The target is holo-[acyl-carrier-protein] synthase from Mollicutes.

Target sequence: MSNVGIDIIEIKRIKLSDKFINKILHEDEIQIIKTFNSTKRKKEFLAGRWAAKESIQKIFDEKISMSKINIGYKNEKPTIFNVELRNVSLSISHEKRYCVAVAIVSNQSGG

Starting binder sequence: DDEESEEARLAAILAMMKKIESQAWRQLSDKLKKLKKRNADDDDDDDDDEEEEEARLIEPAKKVLHEVMLDFLEKMLASQ

In silico complex, binder last:
Amino acid sequence: MSNVGIDIIEIKRIKLSDKFINKILHEDEIQIIKTFNSTKRKKEFLAGRWAAKESIQKIFDEKISMSKINIGYKNEKPTIFNVELRNVSLSISHEKRYCVAVAIVSNQSGG
Amino acid sequence: DDEESEEARLAAILAMMKKIESQAWRQLSDKLKKLKKRNADDDDDDDDDEEEEEARLIEPAKKVLHEVMLDFLEKMLASQ
């Protein structure tokens, strides 16, 4: 178990196939990606979610299925809605050619 | 509440933040190496600025790391 995960996804690697989308995205996130009108915006969104979920995976020894991680928005910030991950903080940056994500878990000290 | 206890708490928070930053930079370095290997295999990546592209990844990585670390710090300071 690590305290932090960081990952970077190149947007050009994104394929908007249904198979890939269903592998990475939670059904609530699929509803979000459907609201975007451009292929470029959809690819940026999916790359950001993929980077975020890879970052989360680096924290835990037991891997969580990416499609079961539900990242939505609170106060216009990406926020993890899974109760089992409530101690994980997340941030995502969408750049021209890549997406960067960082996830940090609060350590459960014995206090 | 005594000031020495609060100083110890703040020092522990800062030590944790330094540990997090060290772990993040190691992971970033490993990821950048993997990205370079993938780009070497891609014929359609003829853009001229591979070194500039790598430098561009460092700044947004710092930005998101610091945003999450500030959020973590705010939560730790708000709790007793």

All structures and binding outcomes here are computed, not measured.

## Variant 1: L65D

L65, in the binder's second helix, rests against the target's V102. With L65D, the design is predicted to bind far worse, and no reliable bound structure emerges. The likely reason is the cost of burying a charged carboxylate against a hydrophobic strand. The starting design stays.

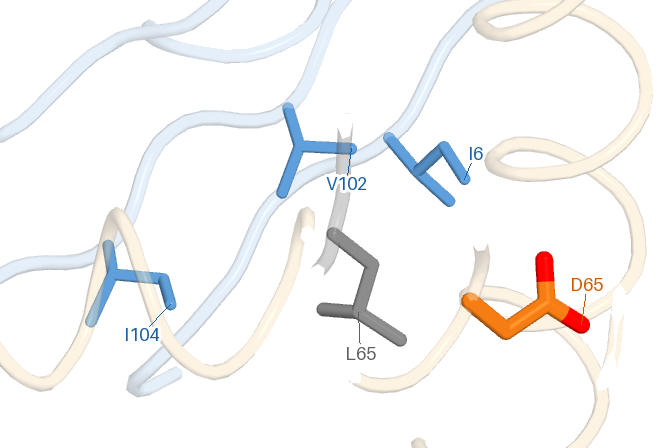
L65D overlaid on the earlier pose near target I6, V102 and I104, with the old side chain gray, the new one orange and target residues blue. Dashes in these pictures mark polar contacts in a single prediction; the description keeps to bonds found in a majority of the models.

## Variant 2: D42E and R56V

D42E changes a binder loop residue with no consistent target contact, while R56V replaces a second-helix residue whose backbone hydrogen-bonds to the target's Y98. The modelled interface is about as good as before. E42 grazes the target's K12 and V56 loses contact, but the binder's E53 gains a hydrogen bond to Y98, perhaps compensating. Neither substitution is kept.

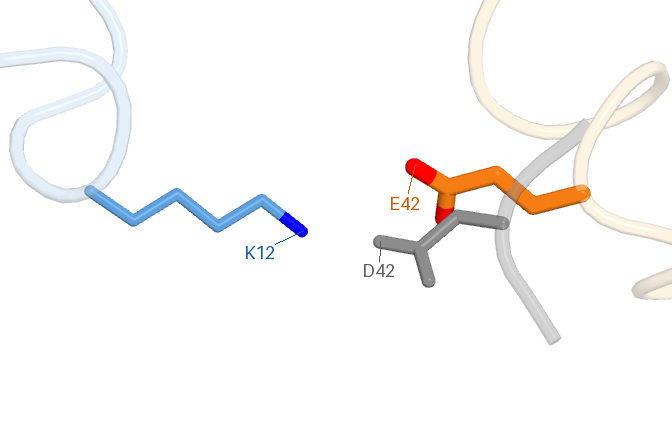
D42E near target K12, with the old binder overlaid on the new pose.

## Variant 3: L28N and V64S

L28N replaces a first-helix leucine touching the target's I6 and I8, and V64S replaces a second-helix valine lying against its S91, S93, V100 and V102. The modelled interface deteriorates sharply, leaving no dependable pose. Both helices probably lose hydrophobic packing, though the blame cannot be divided. The pair is discarded.

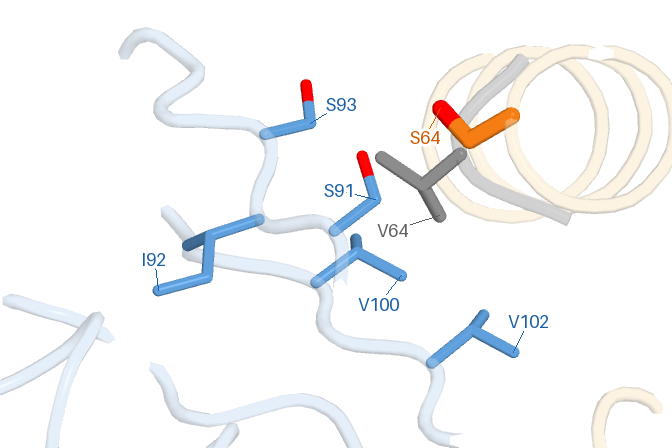
V64S overlaid on the earlier pose near target S91, I92, S93, V100 and V102.

## Variant 4: L57Y

The binder's L57 sits against the target's I8 and Y98. L57Y leaves predicted binding essentially unchanged. Tyrosine keeps both contacts and hydrogen-bonds to the target's E10, but other contacts shift, and the binder's E67 loses its hydrogen bond to the target's S91. Gains and losses may cancel, and leucine stays.

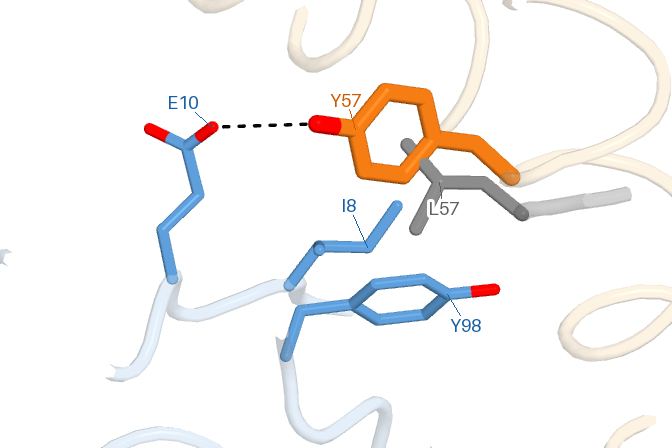
L57Y beside target I8, E10 and Y98.

## Variant 5: I20K and E53Q

I20K alters a first-helix residue touching the target's N3, V4 and I104, while E53Q neutralizes a glutamate salt-bridged to its R97. This variant is predicted to bind worse. K20 retains only I104, and Q53 merely brushes R97 and Y98. Lysine plausibly suits the hydrophobic patch poorly, but this pairing cannot separate that from the lost salt bridge. Both are dropped.

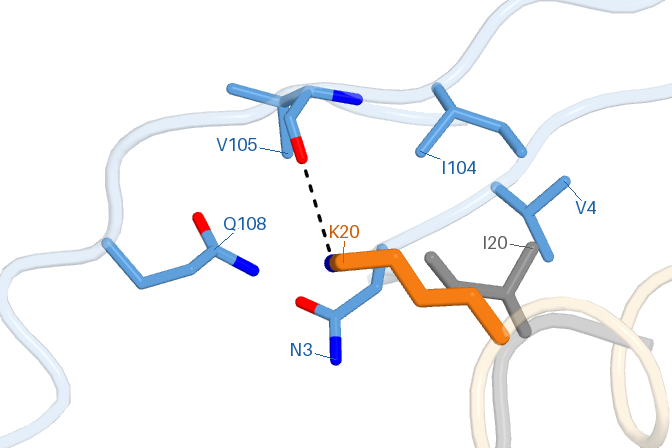
I20K among target N3, V4, I104, V105 and Q108.

## Variant 6: P60L

P60, within the binder's second helix, touches the target's E95 and Y98. With P60L, the modelled interface improves greatly. Leucine keeps E95 and trades Y98 for the target's H94 and V100. It probably extends the hydrophobic contact along the strands, and may steady the helix by restoring the backbone NH that proline lacks. This becomes the best design so far.

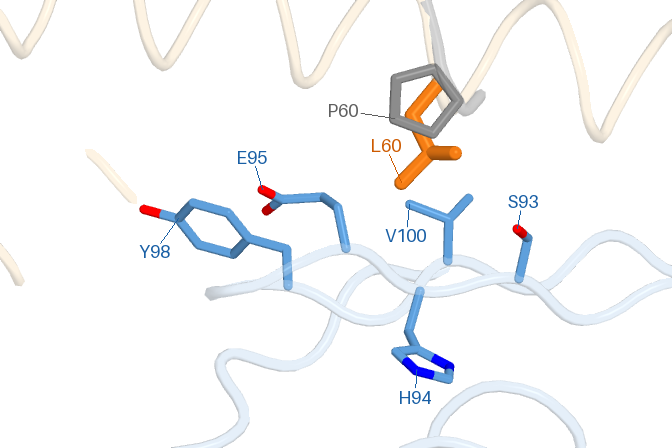
P60L near target S93, H94, E95, Y98 and V100.

## Variant 7: E53Q

E53Q now comes alone, replacing a binder residue that lies against the target's R97 and forms a salt bridge with it. Predicted binding hardly moves. Glutamine contacts and hydrogen-bonds to both R97 and Y98, so the charge seems dispensable. That points to I20K as the trouble in variant 5, although the background differed. E53 stays.

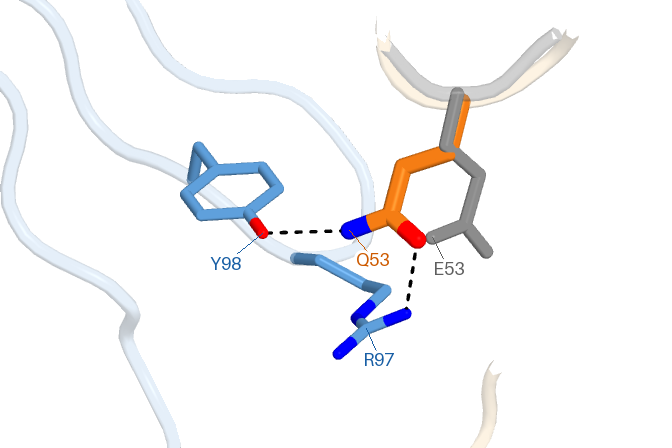
E53Q beside target R97 and Y98.

## Variant 8: Q27W and L65N

The binder's Q27 hydrogen-bonds to the target's S2 and the backbone of V4 and I6, while L65 touches its V102. Combining Q27W with L65N gives a design predicted to bind far worse. Tryptophan lies against the target's S2, G5, I6 and K58 without those hydrogen bonds, and N65 makes no lasting contact. Either loss could be responsible, and neither substitution is retained.

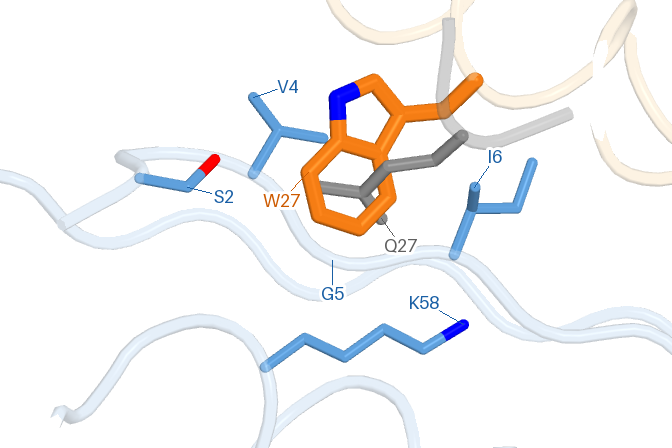
Q27W near target S2, V4, G5, I6 and K58.

## Variant 9: V64Y and E67P

V64Y enlarges a binder residue now nestled against the target's S91, V100, A101 and V102, and E67P removes a side chain hydrogen-bonded to S91. The modelled interface deteriorates severely. Y64 touches only the target's S93, and P67 loses contact. Tyrosine may be too bulky, and proline may distort the helix. Both are set aside.

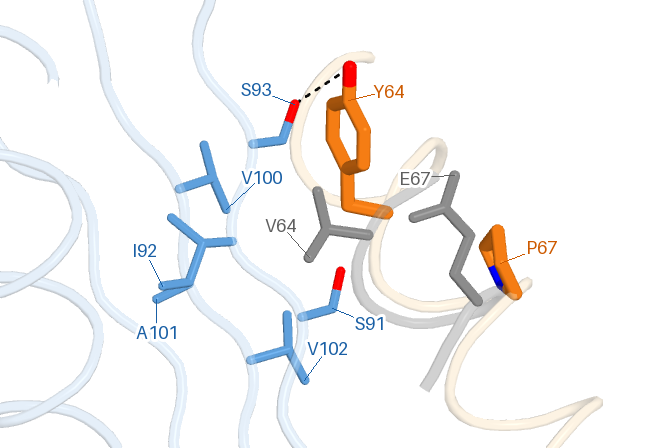
V64Y and E67P near target S91, I92, S93, V100, A101 and V102.

## Variant 10: A24Q and L65Y

A24Q lengthens a first-helix residue touching the target's V4, and L65Y puts a ring where leucine meets its V102. The design is predicted to bind about as well. Q24 still reaches V4, while Y65 only skims V102 and I104. Position 65 may therefore need a largely nonpolar side chain more than an exact fit. The pair is not adopted.

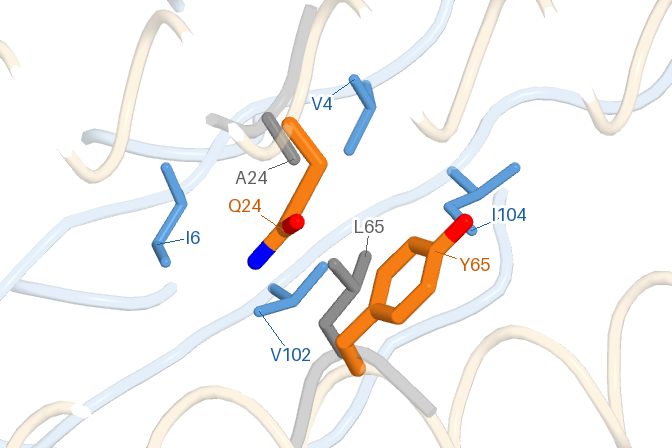
A24Q and L65Y near target V4, I6, V102 and I104.

## Variant 11: V64T

V64T swaps a methyl for a hydroxyl where the binder meets the target's S91, V100, A101 and V102. The modelled interface holds steady. Threonine preserves most of the packing and hydrogen-bonds to the target's S93. Its valine-like shape and a partner for its hydroxyl probably explain the tolerance. Valine remains.

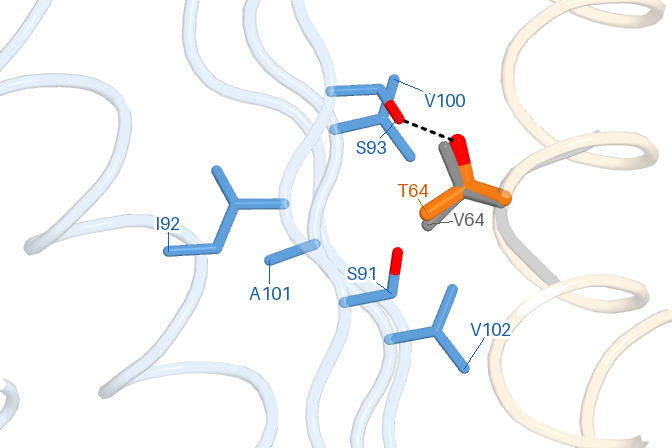
V64T among target S91, I92, S93, V100, A101 and V102.

## Variant 12: F72M

F72, late in the binder's second helix, leans on the target's I104 and S106. F72M makes little difference to predicted binding. Methionine reaches the same residues, suggesting that hydrophobic bulk suffices without a ring. F72 stays.

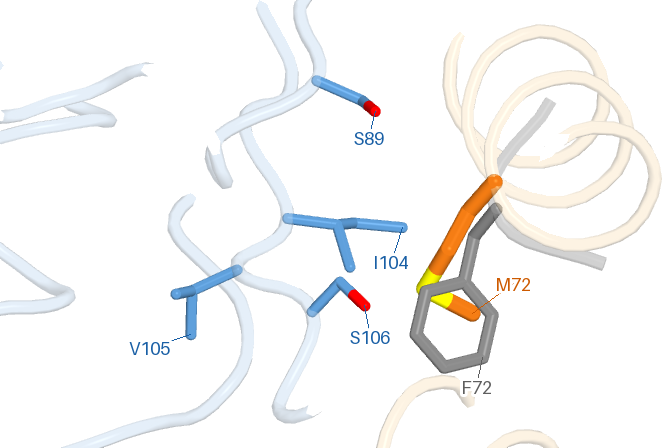
F72M near target S89, I104, V105 and S106.

## Variant 13: L60P and M69A

L60P restores proline where leucine touches the target's H94, E95 and V100, and M69A shortens a binder side chain resting on its I104. The result is predicted to bind much worse. P60 contacts only E95, and A69 scarcely reaches I104. Variant 6 makes proline the likely main cause, though M69A may contribute. Both are rejected.

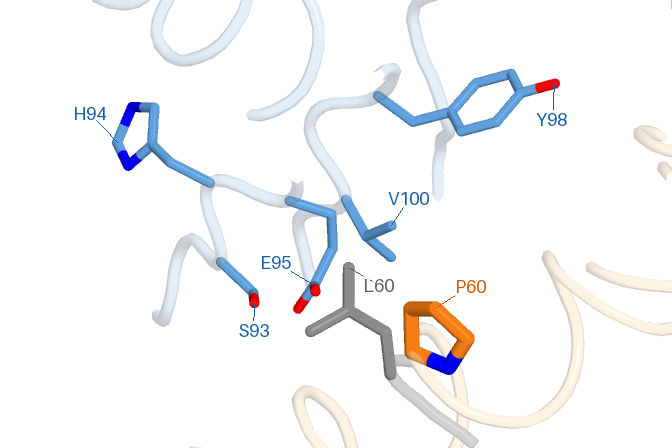
L60P near target S93, H94, E95, Y98 and V100.

## Variant 14: R38H

R38, in the binder's first helix, lies against the target's R13, bringing positive charges together. With R38H, the modelled interface neither improves nor deteriorates appreciably. Histidine keeps the contact and hydrogen-bonds to R13, so the apparent repulsion probably costs little. The substitution is not kept.

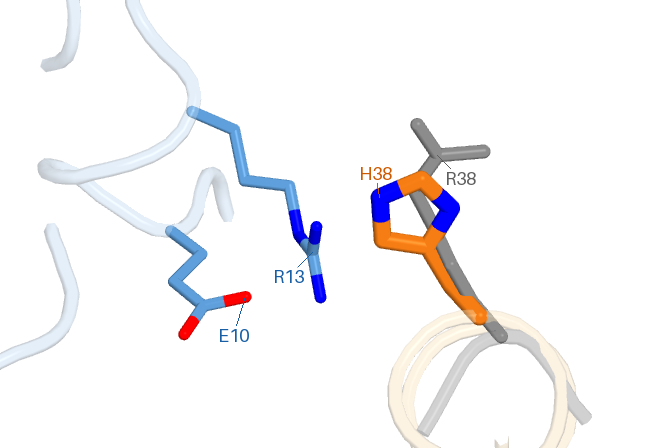
R38H near target E10 and R13.

## Variant 15: V64F

V64F brings an aromatic ring to the binder position facing the target's S91, V100, A101 and V102. It is predicted to bind worse. Phenylalanine adds the target's I92 and S93 to these contacts, but the binder's I20, Q23 and A24 lose contacts with the target's I104, S2 and V4, respectively. The ring may shift the binder enough to loosen its first helix. Valine stays.

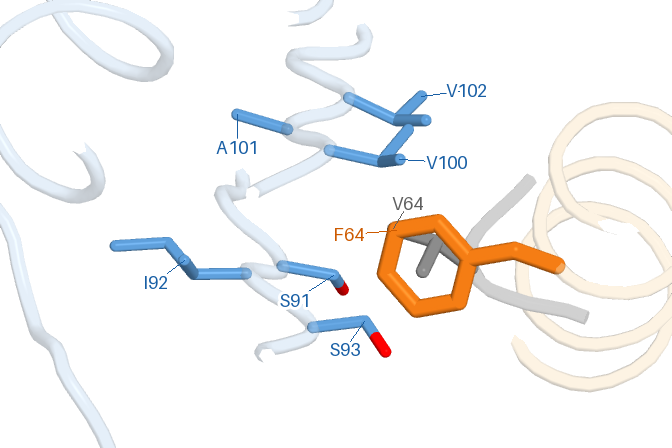
V64F among target S91, I92, S93, V100, A101 and V102.

## Variant 16: R38H and D48K

R38H again replaces the arginine beside the target's R13, and D48K reverses the charge of a binder loop residue with no regular target contact. Predicted binding is much the same. Neither new residue engages the target consistently, suggesting that both positions are peripheral. Neither is carried forward.

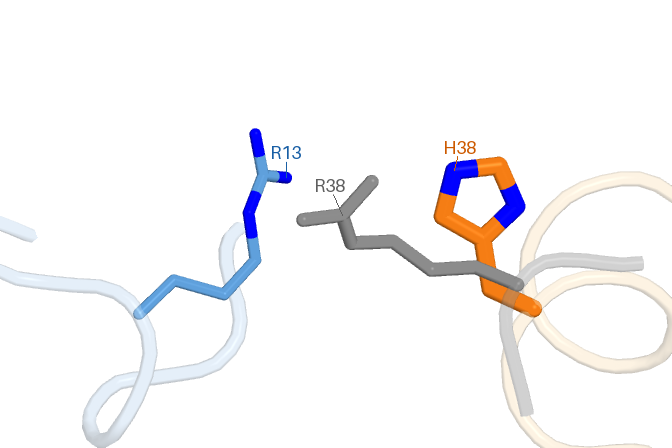
R38H near target R13.

## Variant 17: V68A and K75R

V68A trims a second-helix residue touching the target's S89, L90, S91, V102 and I104, while K75R replaces a lysine hydrogen-bonded to S89. The modelled interface improves. A68 retains V102 and I104, and R75 bonds to both S89 and the backbone of the target's R86. The binder's F72 also gains a backbone hydrogen bond to S89. Alanine may let the helix settle closer while arginine reaches farther, but their contributions are not separated. This is now the best design so far.

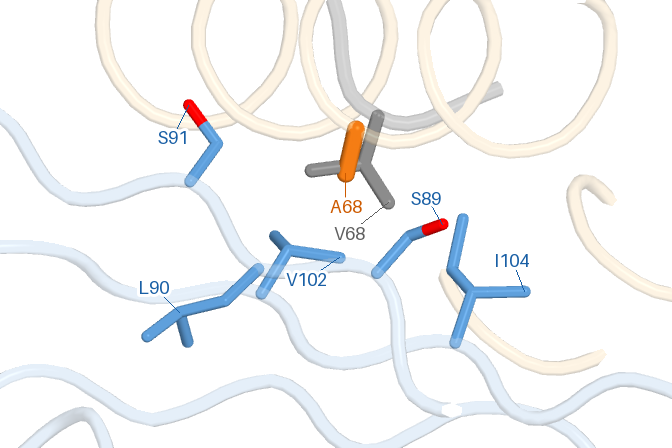
V68A near target S89, L90, S91, V102 and I104.

## Variant 18: E53Q

In this updated binder, E53Q again removes the salt bridge to the target's R97. The design is predicted to bind about equally well. Glutamine hydrogen-bonds to R97, apparently an adequate replacement, and E53 is retained.

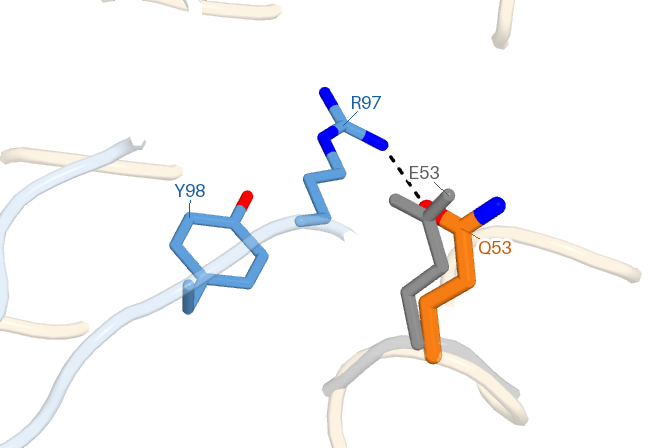
E53Q beside target R97 and Y98.

## The final design

The best design overall is variant 17, which carries P60L, V68A and K75R and is predicted to bind far better than the start, with a confidently modelled interface.

Final sequence: DDEESEEARLAAILAMMKKIESQAWRQLSDKLKKLKKRNADDDDDDDDDEEEEEARLIELAKKVLHEAMLDFLERMLASQ

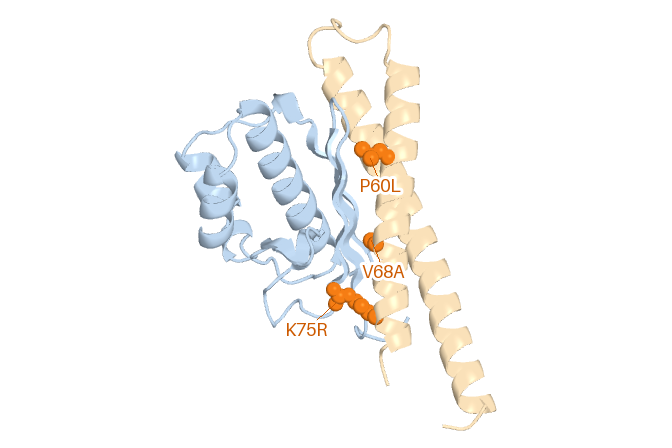
The final complex, with the target pale blue, the binder pale orange and the side chains that differ from the start as orange spheres.

## What this target wants

The predictions favor two helices laid against the target's strands. On the first, the binder's I20, A24, L28 and L35 cover the target's V4, I6, I8 and I104. Q27 hydrogen-bonds to the target's backbone, and K31 pairs with its D7. Hydrophobic side chains at 20 and 28 and glutamine at 27 look worth preserving, although each was changed only alongside another substitution.

On the second helix, the clearest preference is leucine over proline at 60, facing the target's H94, E95 and V100. Position 64 favors compact valine or threonine, and 65 accommodates leucine or tyrosine beside the target's V102. Alanine at 68 together with arginine at 75 suits the region around the target's S89, and 72 accepts phenylalanine or methionine.

Changing charges at binder positions 38, 48 and 53 brings no predicted gain. The models argue against aspartate at 65, aromatic bulk at 64 and proline in the contacting stretch of the second helix, and, less directly, against small polar replacements for the hydrophobic residues at 28, 64 and 65, threonine at 64 excepted.